# Designing a minibinder against a STAS/SEC14 domain-containing protein from Nitrospina

Target sequence: MIAVEKLGENRVSLTLPEKIEASDFPAAAPEVDGLIERYGHIRLLLNLASLRRWDGWQALKEHISFVRAHHQHIQRIAVVVGPLWQRIAVRVMRVILHARVRVFEVTELEAARAWLQGDGGK

Starting binder sequence: SRKDMRALFKLVLLIPFLAVVGSLVNLLEVIARGGSPEEIREARENFRQIVRASIEIAIEVAEELAEVEEEEEGEEEEEEEE

Backbone model:
Amino acid sequence: MIAVEKLGENRVSLTLPEKIEASDFPAAAPEVDGLIERYGHIRLLLNLASLRRWDGWQALKEHISFVRAHHQHIQRIAVVVGPLWQRIAVRVMRVILHARVRVFEVTELEAARAWLQGDGGK
Amino acid sequence: SRKDMRALFKLVLLIPFLAVVGSLVNLLEVIARGGSPEEIREARENFRQIVRASIEIAIEVAEELAEVEEEEEGEEEEEEEE
């Protein structure tokens, strides 16, 4: 299950489970949709540190659908990674990462929260 | 704009990339720790499903990007200008 934690105003934290199931993103969507409706856009802390895998094809498809539906309403994404494979994968993909995306290690969680709250506001 | 659409498609492709890498790492870990034949089979089958879905997603995204670029090319056509 995805743990949703409101960080204040338009900021929200999503903590992904070790195994993403097909119901996880649909279950998280209403709370995220409510913040987008209220504020127009949001800032997201995406904690991947515990994530290992997706439970089959449908879980991956639902994750993609969530991203397609919400991406244009996200001002900033702080991605928190833990295991070595995640840190490597993100470095491989950094050439395509948007300027609105910043990566933090799990030991830098407070810095990630501060960045989402910080100056720039935008 | 075209740059925003490209960024979206690349961001969408990040997810299946992580899924393929993560499911491969999971399979290798199950094998390395001496997982049961059932655990190895389940991890291998999940990896196969993720790879197949990721290829389908990548093809769909590539087709969408090509269509966007064709429309922009037909209208914008880079002026060799001057």

All structures and binding effects described here are computed, and none has been measured.

## Round 1

What does V21L+N26G do to the starting binder? Its Val21 rests on the target's Trp85, and its Asn26 grazes the target's Arg53.

Predicted affinity falls sharply, so the starting design stays. Leu21 reaches both Trp85 and the target's Ala89, but Gly26 makes no lasting contact, and binder Gln49 loses a hydrogen bond to the target's Trp57 backbone. Glycine may loosen the first helix, or leucine may fit poorly.

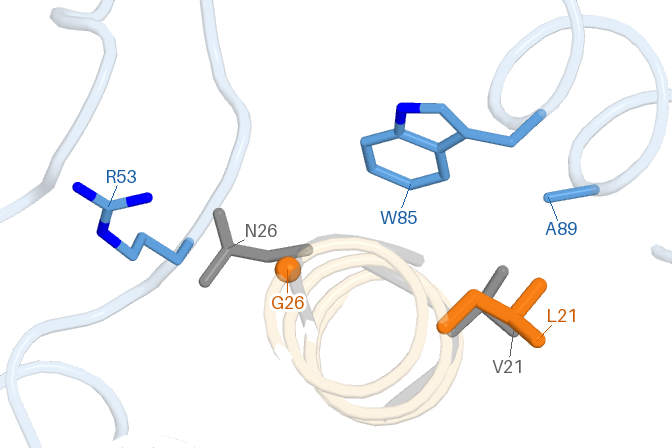
V21L+N26G beside the target's Arg53, Trp85 and Ala89, with old side chains in gray, new ones in orange and target residues in blue. These views use one predicted model apiece and draw its polar contacts as dashes; a bond that most other predictions lack is treated as absent in the text.

## Round 2

How does L8F+V21I fare? Binder Leu8 lies against the target's His71, and Val21 against its Trp85.

This variant ranks higher and becomes the running best. Phe8 spans the target's Val67, Arg68 and His71, while Ile21 keeps the Trp85 contact. The broad ring plausibly covers this stretch of target helix better than leucine, although neither substitution is tested alone.

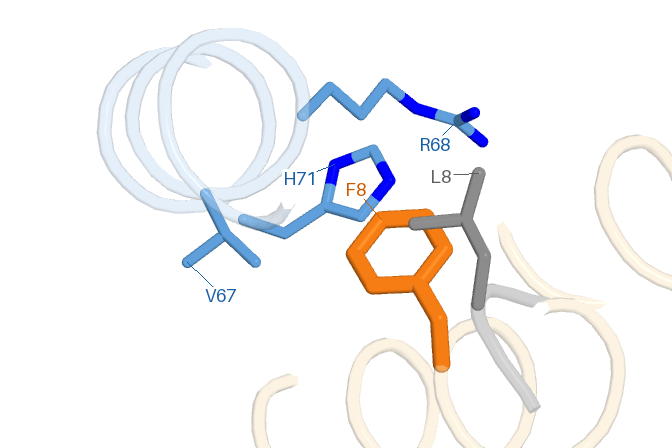
L8F with the target's Val67, Arg68 and His71.

## Round 3

What follows from V12T+N26D? In the running best, Val12 touches the target's Ile64, and Asn26 leans on its Arg53.

The pair is predicted to be harmful and is dropped. Asp26 forms a salt bridge with Arg53, but Thr12 only brushes the target's Ile64 and Val67, and binder Phe8 loses the target's Arg68. Looser packing here may outweigh the new charge pair.

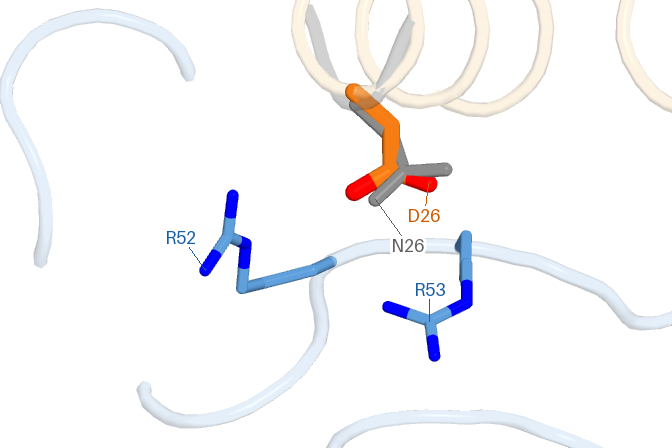
N26D with the target's Arg52 and Arg53.

## Round 4

How does the binder respond to K10M+A19Y+N46R? Lys10 meets the target's Ile96, Ala19 sits against its Trp54 and Leu60, and Asn46 hydrogen-bonds to the backbone of its Trp54 and Gly56.

It ranks far lower, and the variant is discarded. No reliable binding arrangement emerges. Tyrosine may be too large for the space alanine fills, and arginine may not reproduce asparagine's short-range hydrogen bonds.

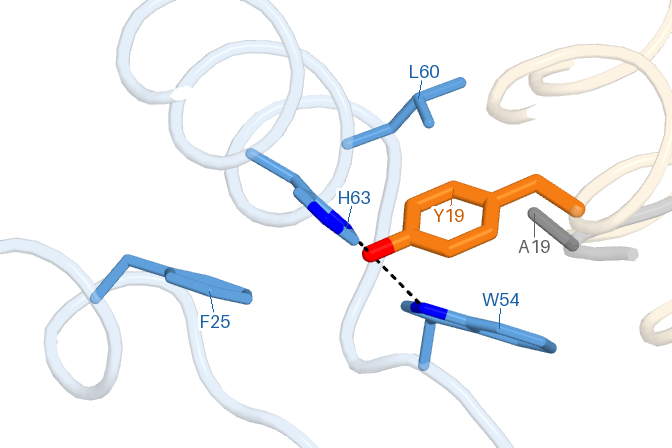
A19Y with the target's Phe25, Trp54, Leu60 and His63.

## Round 5

What about L14F+N26D+V30T? Binder Leu14 contacts the target's Val90 and Met93, Asn26 lies on its Arg53, and Val30 has no regular partner on the target.

Predicted affinity rises, and all three substitutions are carried forward. Phe14 adds the target's Leu97 to its contacts, Asp26 forms salt bridges with the target's Arg52 and Arg53, and Thr30 stays uninvolved. Wider hydrophobic coverage and complementary charge could both contribute. Since N26D also appeared in round 3, it evidently does not guarantee a gain.

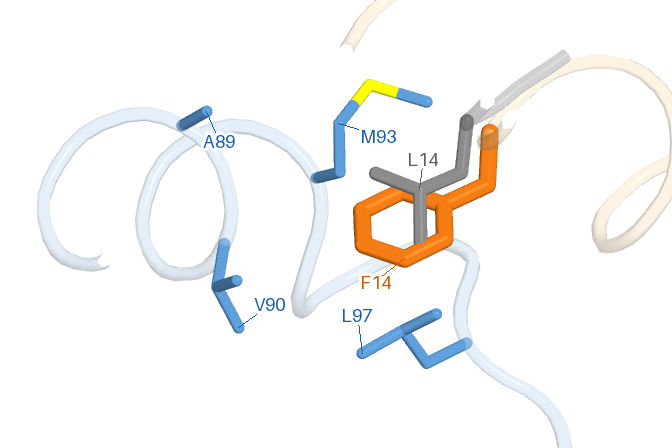
L14F with the target's Ala89, Val90, Met93 and Leu97.

## Round 6

Where does K10R+E64T lead? Binder Lys10 lies along the target's Ile96, and Glu64 forms a salt bridge with its Arg68.

The result is expected to be a weaker binder and is set aside. Arg10 keeps the Ile96 contact and adds a hydrogen bond to that residue's backbone. Thr64 cannot replace the salt bridge, however, and binder Ala7 loses the target's His98. These losses probably exceed the gain.

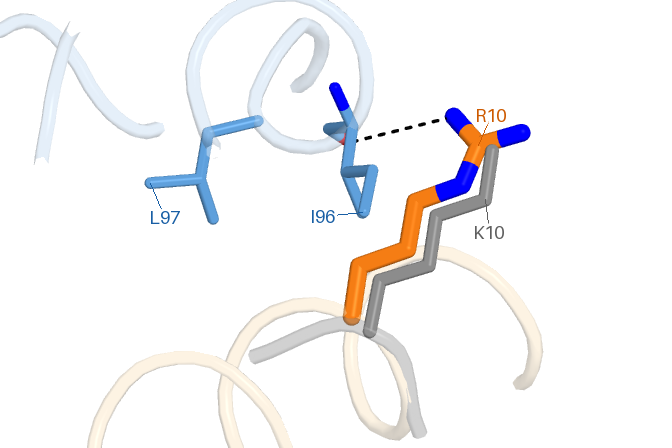
K10R with the target's Ile96 and Leu97.

## Round 7

What is the effect of L11M+F17R+I21K? Binder Leu11 touches the target's Val67, Phe17 covers its Ala89, Val92 and Met93, and Ile21 rests on its Trp85.

Predicted affinity falls steeply, leaving the running best unchanged. Met11 reaches the target's Ile77, Ile96 and Val101, Arg17 finds no stable partner, and Lys21 shifts to the target's Ile88. Binder Phe14 also loses the target's Val90 and Met93. Placing two positive charges against a greasy surface likely disturbs how the helix sits.

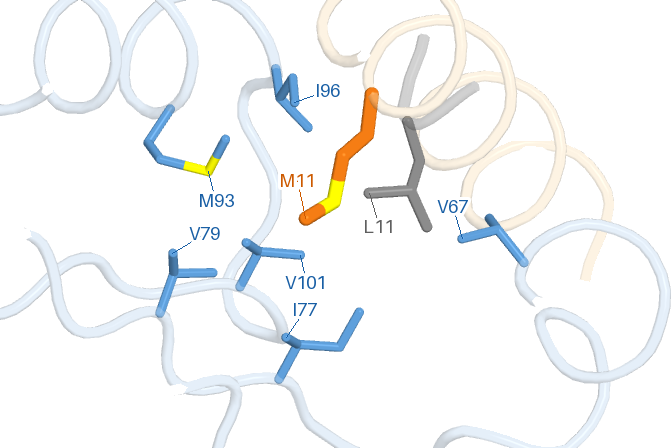
L11M with the target's Val67, Ile77, Val79, Met93, Ile96 and Val101.

## Round 8

How does F8K+L11N compare? Binder Phe8 spreads over the target's Val67, Arg68 and His71, and Leu11 also touches Val67.

This design ranks much lower and is not kept. Lys8 retains only His71, while Asn11 skims the target's Leu97 and His98. Both positions give up Val67, suggesting that polar side chains serve this patch poorly.

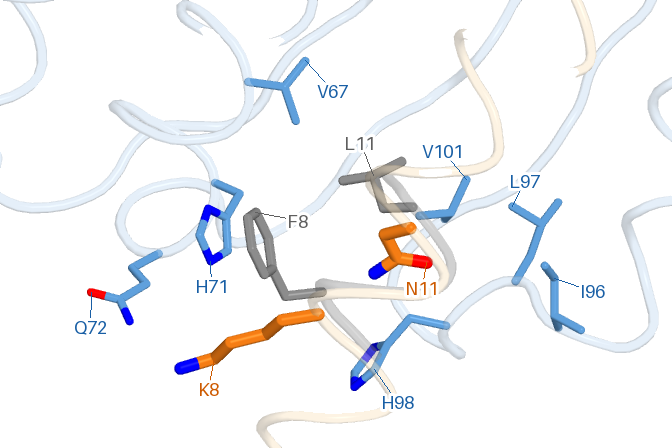
F8K+L11N with the target's Val67, His71, Gln72, Ile96, Leu97, His98 and Val101.

## Round 9

What happens with F8N+S54L? Binder Phe8 contacts the target's Val67, Arg68 and His71, while binder Ser54 just reaches the target's Leu60.

The combination is predicted to be very harmful and is rejected. The binder cannot be placed with confidence, so its contacts are unknown. Losing the ring at position 8 would fit round 8, though leucine might also crowd position 54.

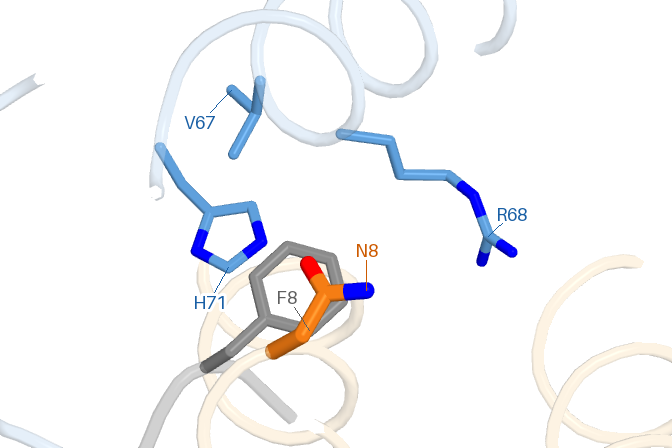
F8N with the target's Val67, Arg68 and His71.

## Round 10

And A19V+S54N? Binder Ala19 nestles against the target's Trp54 and Leu60, and binder Ser54 lightly touches the same leucine.

A far weaker binder is expected, so the running best stands. The modelled complex is too uncertain to interpret. Even valine's small, branched side chain may overfill position 19, but the asparagine could share the blame.

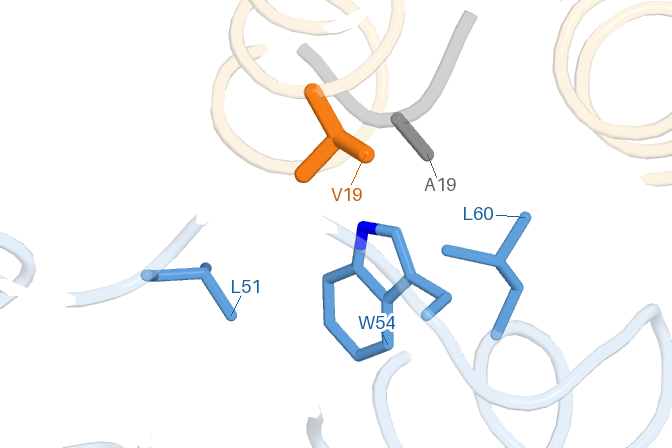
A19V with the target's Leu51, Trp54 and Leu60.

## Round 11

What comes of F8D+L18E? Binder Phe8 lies across the target's Val67, Arg68 and His71, and Leu18 touches its Trp54.

Predicted affinity falls a long way, and neither substitution is retained. No dependable binding position is found. Both changes put a carboxylate on the helix's hydrophobic face, where shedding water is probably costly, even with the target's Arg68 near position 8.

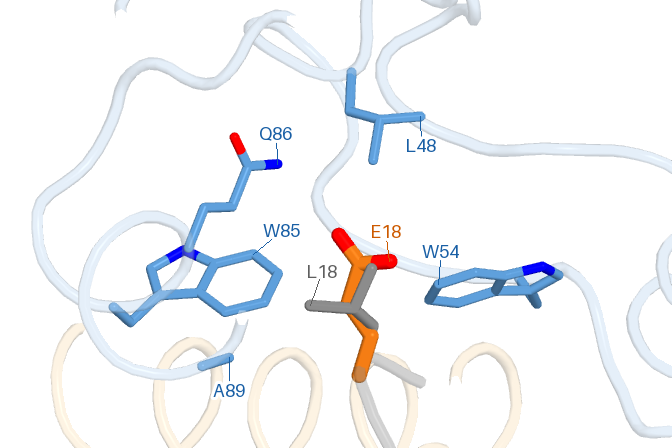
L18E with the target's Leu48, Trp54, Trp85, Gln86 and Ala89.

## Round 12

What does P16S+E29A change? Binder Pro16 grazes the target's Leu60 and Ile64, and Glu29 has no consistent target contact in the running best.

The variant is expected to be a stronger binder and takes over as the running best. Neither new side chain engages the target steadily. Elsewhere, binder Phe8 gains the target's Ile64, Leu11 gains its His71, and Leu13 replaces Lys10 against its Ile96. Proline interrupts helical hydrogen bonding and alanine favors helices, so the benefit may come through the shape or stability of the first helix.

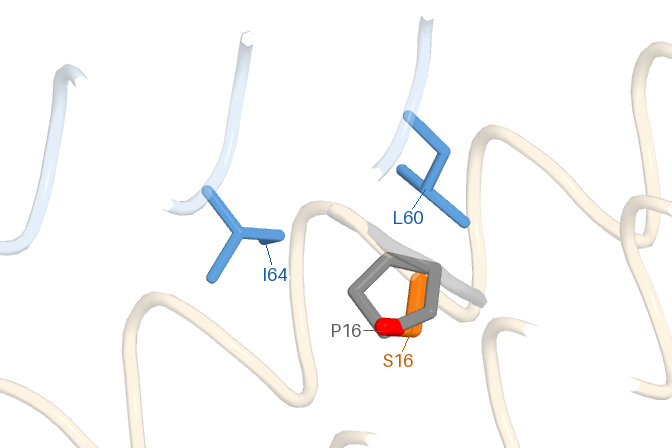
P16S with the target's Leu60 and Ile64.

## Round 13

How does L11W+S54M+E56Y perform? Binder Leu11 meets the target's Val67 and His71, Ser54 brushes its Leu60, and Glu56 lies against its Trp57.

It ranks lower and is left behind. Binder Trp11 keeps Val67 and reaches the target's Ile77 and Val101, while Met54 and Tyr56 contact much what their predecessors did. Binder Ala7 and Leu13 lose the target's His98 and Ile96, respectively, hinting that the bulky tryptophan nudges the helix aside.

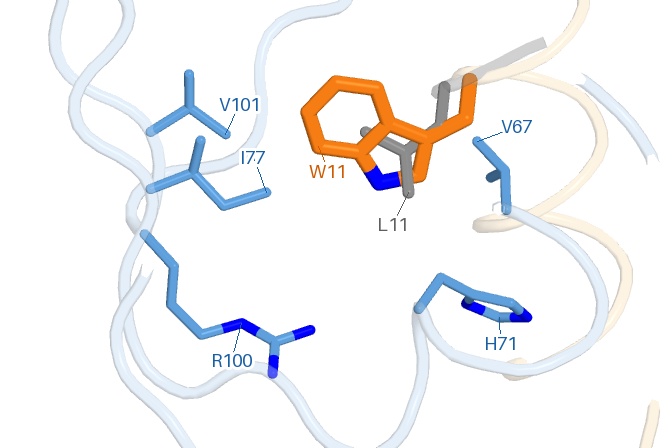
L11W with the target's Val67, His71, Ile77, Arg100 and Val101.

## Round 14

What does A7N+I21V+V61T bring? Binder Ala7 touches the target's His98, Ile21 sits on its Trp85, and Val61 makes glancing contact with its Arg68.

Together they are predicted to be harmless but offer no clear gain, so the running best remains. Asn7 skims the target's His98 and Arg100, Val21 holds Trp85, and Thr61 still grazes Arg68. Position 21 seems to accept either valine or isoleucine, both hydrophobic and branched close to the backbone.

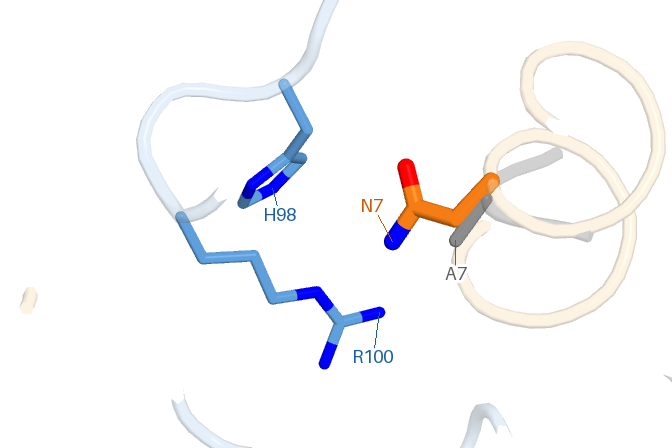
A7N with the target's His98 and Arg100.

## Round 15

What is predicted for F17Y+A19R? Binder Phe17 rests on the target's Ala89, Val92 and Met93, and Ala19 on its Trp54 and Leu60.

Affinity is predicted to fall greatly, and the pair is abandoned. The complex has no trustworthy arrangement. A long, charged arginine in alanine's place fits the suspected crowding at position 19, though tyrosine's hydroxyl may also be unwelcome.

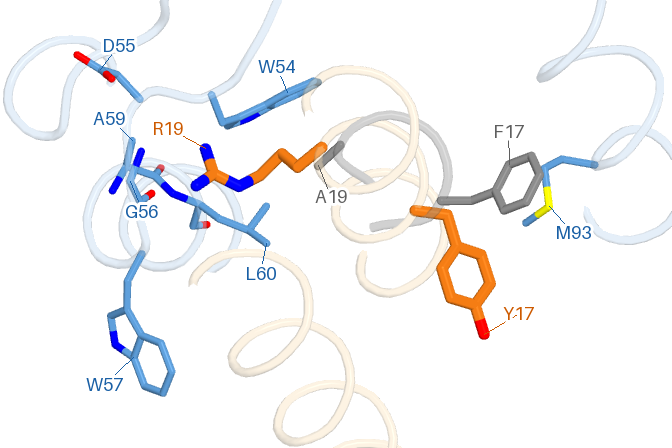
F17Y+A19R laid onto the earlier design's pose, with the target's Trp54, Asp55, Gly56, Trp57, Ala59, Leu60 and Met93.

## Round 16

How does the all-hydrophobic set F14L+F17W+A19L do? Binder Phe14 contacts the target's Val90, Met93 and Leu97, Phe17 its Ala89, Val92 and Met93, and Ala19 its Trp54 and Leu60.

This variant ranks far below the running best and goes no further. Its placement on the target is unresolved. Leu14 was compatible with earlier designs, so suspicion falls on the extra bulk at 17 and 19. Every enlargement of Ala19 has accompanied such a result, though always alongside other substitutions.

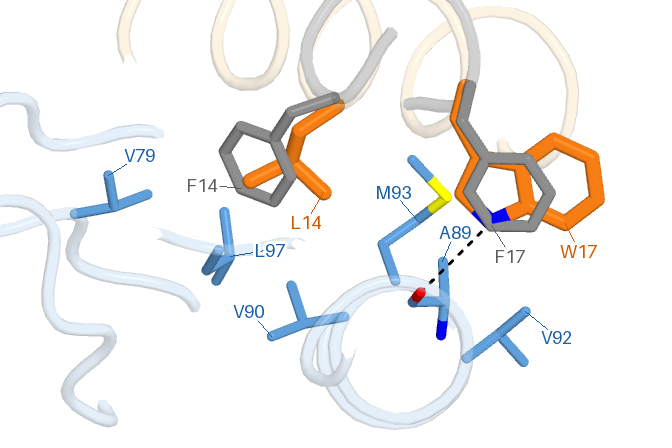
F14L+F17W with the target's Val79, Ala89, Val90, Val92, Met93 and Leu97.

## Round 17

What results from L18E+A53R? Binder Leu18 now lightly touches the target's Leu48, Trp54, Trp85 and Ala89, and binder Ala53 sits against the target's Trp57.

The design is expected to be a much weaker binder and is not adopted. As in round 11, a variant with Glu18 yields no convincing complex. Leucine's contacts are light, but its surroundings are hydrophobic and probably cannot accommodate a charge. Arginine could also crowd Trp57.

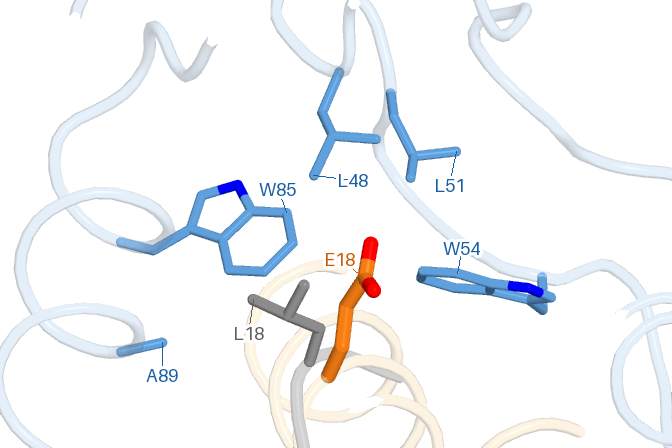
L18E laid onto the earlier design's pose, with the target's Leu48, Leu51, Trp54, Trp85 and Ala89.

## Round 18

What does V12T+F17G do? Binder Val12 touches the target's Ile64, and Phe17 covers its Ala89, Val92 and Met93.

Predicted affinity is about level, and the running best is retained. Thr12 keeps Ile64 this time, while Gly17 only grazes Met93. Binder Leu18 gains Met93 and Ile21 gains Ala89, perhaps compensating for the missing ring. Phe17 therefore appears dispensable in this setting.

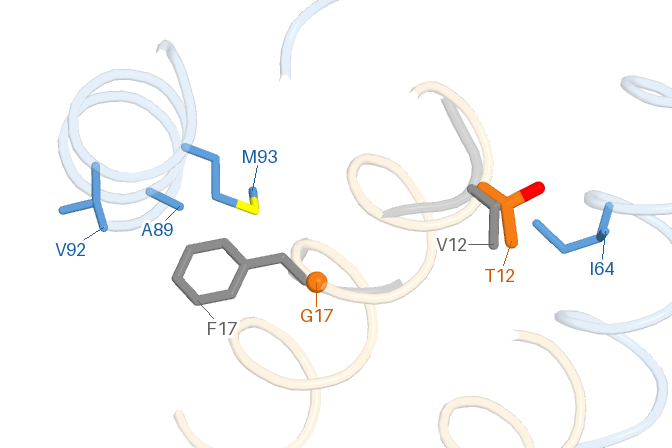
V12T+F17G with the target's Ile64, Ala89, Val92 and Met93.

## The overall best design

The design from round 12 carries L8F+L14F+P16S+V21I+N26D+E29A+V30T. It ranks far higher than the start, and its interface is predicted with confidence.

Final binder sequence: SRKDMRAFFKLVLFISFLAVIGSLVDLLATIARGGSPEEIREARENFRQIVRASIEIAIEVAEELAEVEEEEEGEEEEEEEE

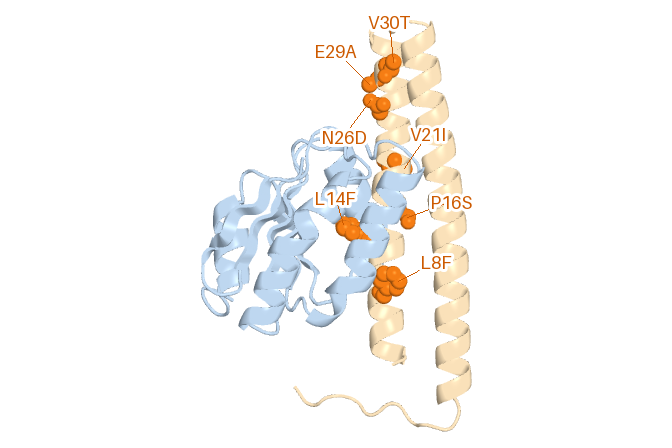
The whole final complex, with the target in pale blue, the binder in pale orange and side chains that differ from the start as orange spheres.

## What does this target want from a binder?

The predictions favor a hydrophobic face on the binder's first helix. Phe8 covers the target's Ile64, Val67, Arg68 and His71, and Phe14 covers its Val90, Met93 and Leu97. Leucine suits positions 11 and 18, alanine suits position 19 against the target's Trp54 and Leu60, and isoleucine or valine suits position 21 against its Trp85. The best design also has serine in place of proline at 16.

Around this face, the favored design pairs binder Asp26 with the target's Arg52 and Arg53, and binder Glu64 with its Arg68. On the second helix, Asn46 and Gln49 hydrogen-bond to the target's backbone, while Ile50, Ala53 and Ile57 supply nonpolar contacts around the target's Trp57 and Leu60.

The predictions argue against anything larger than alanine at binder position 19, polar or charged residues at 8, and charges at 17, 18 or 21. Because substitutions were always tried together, these preferences are inferences, best supported where the pattern repeats, at positions 8, 18 and 19.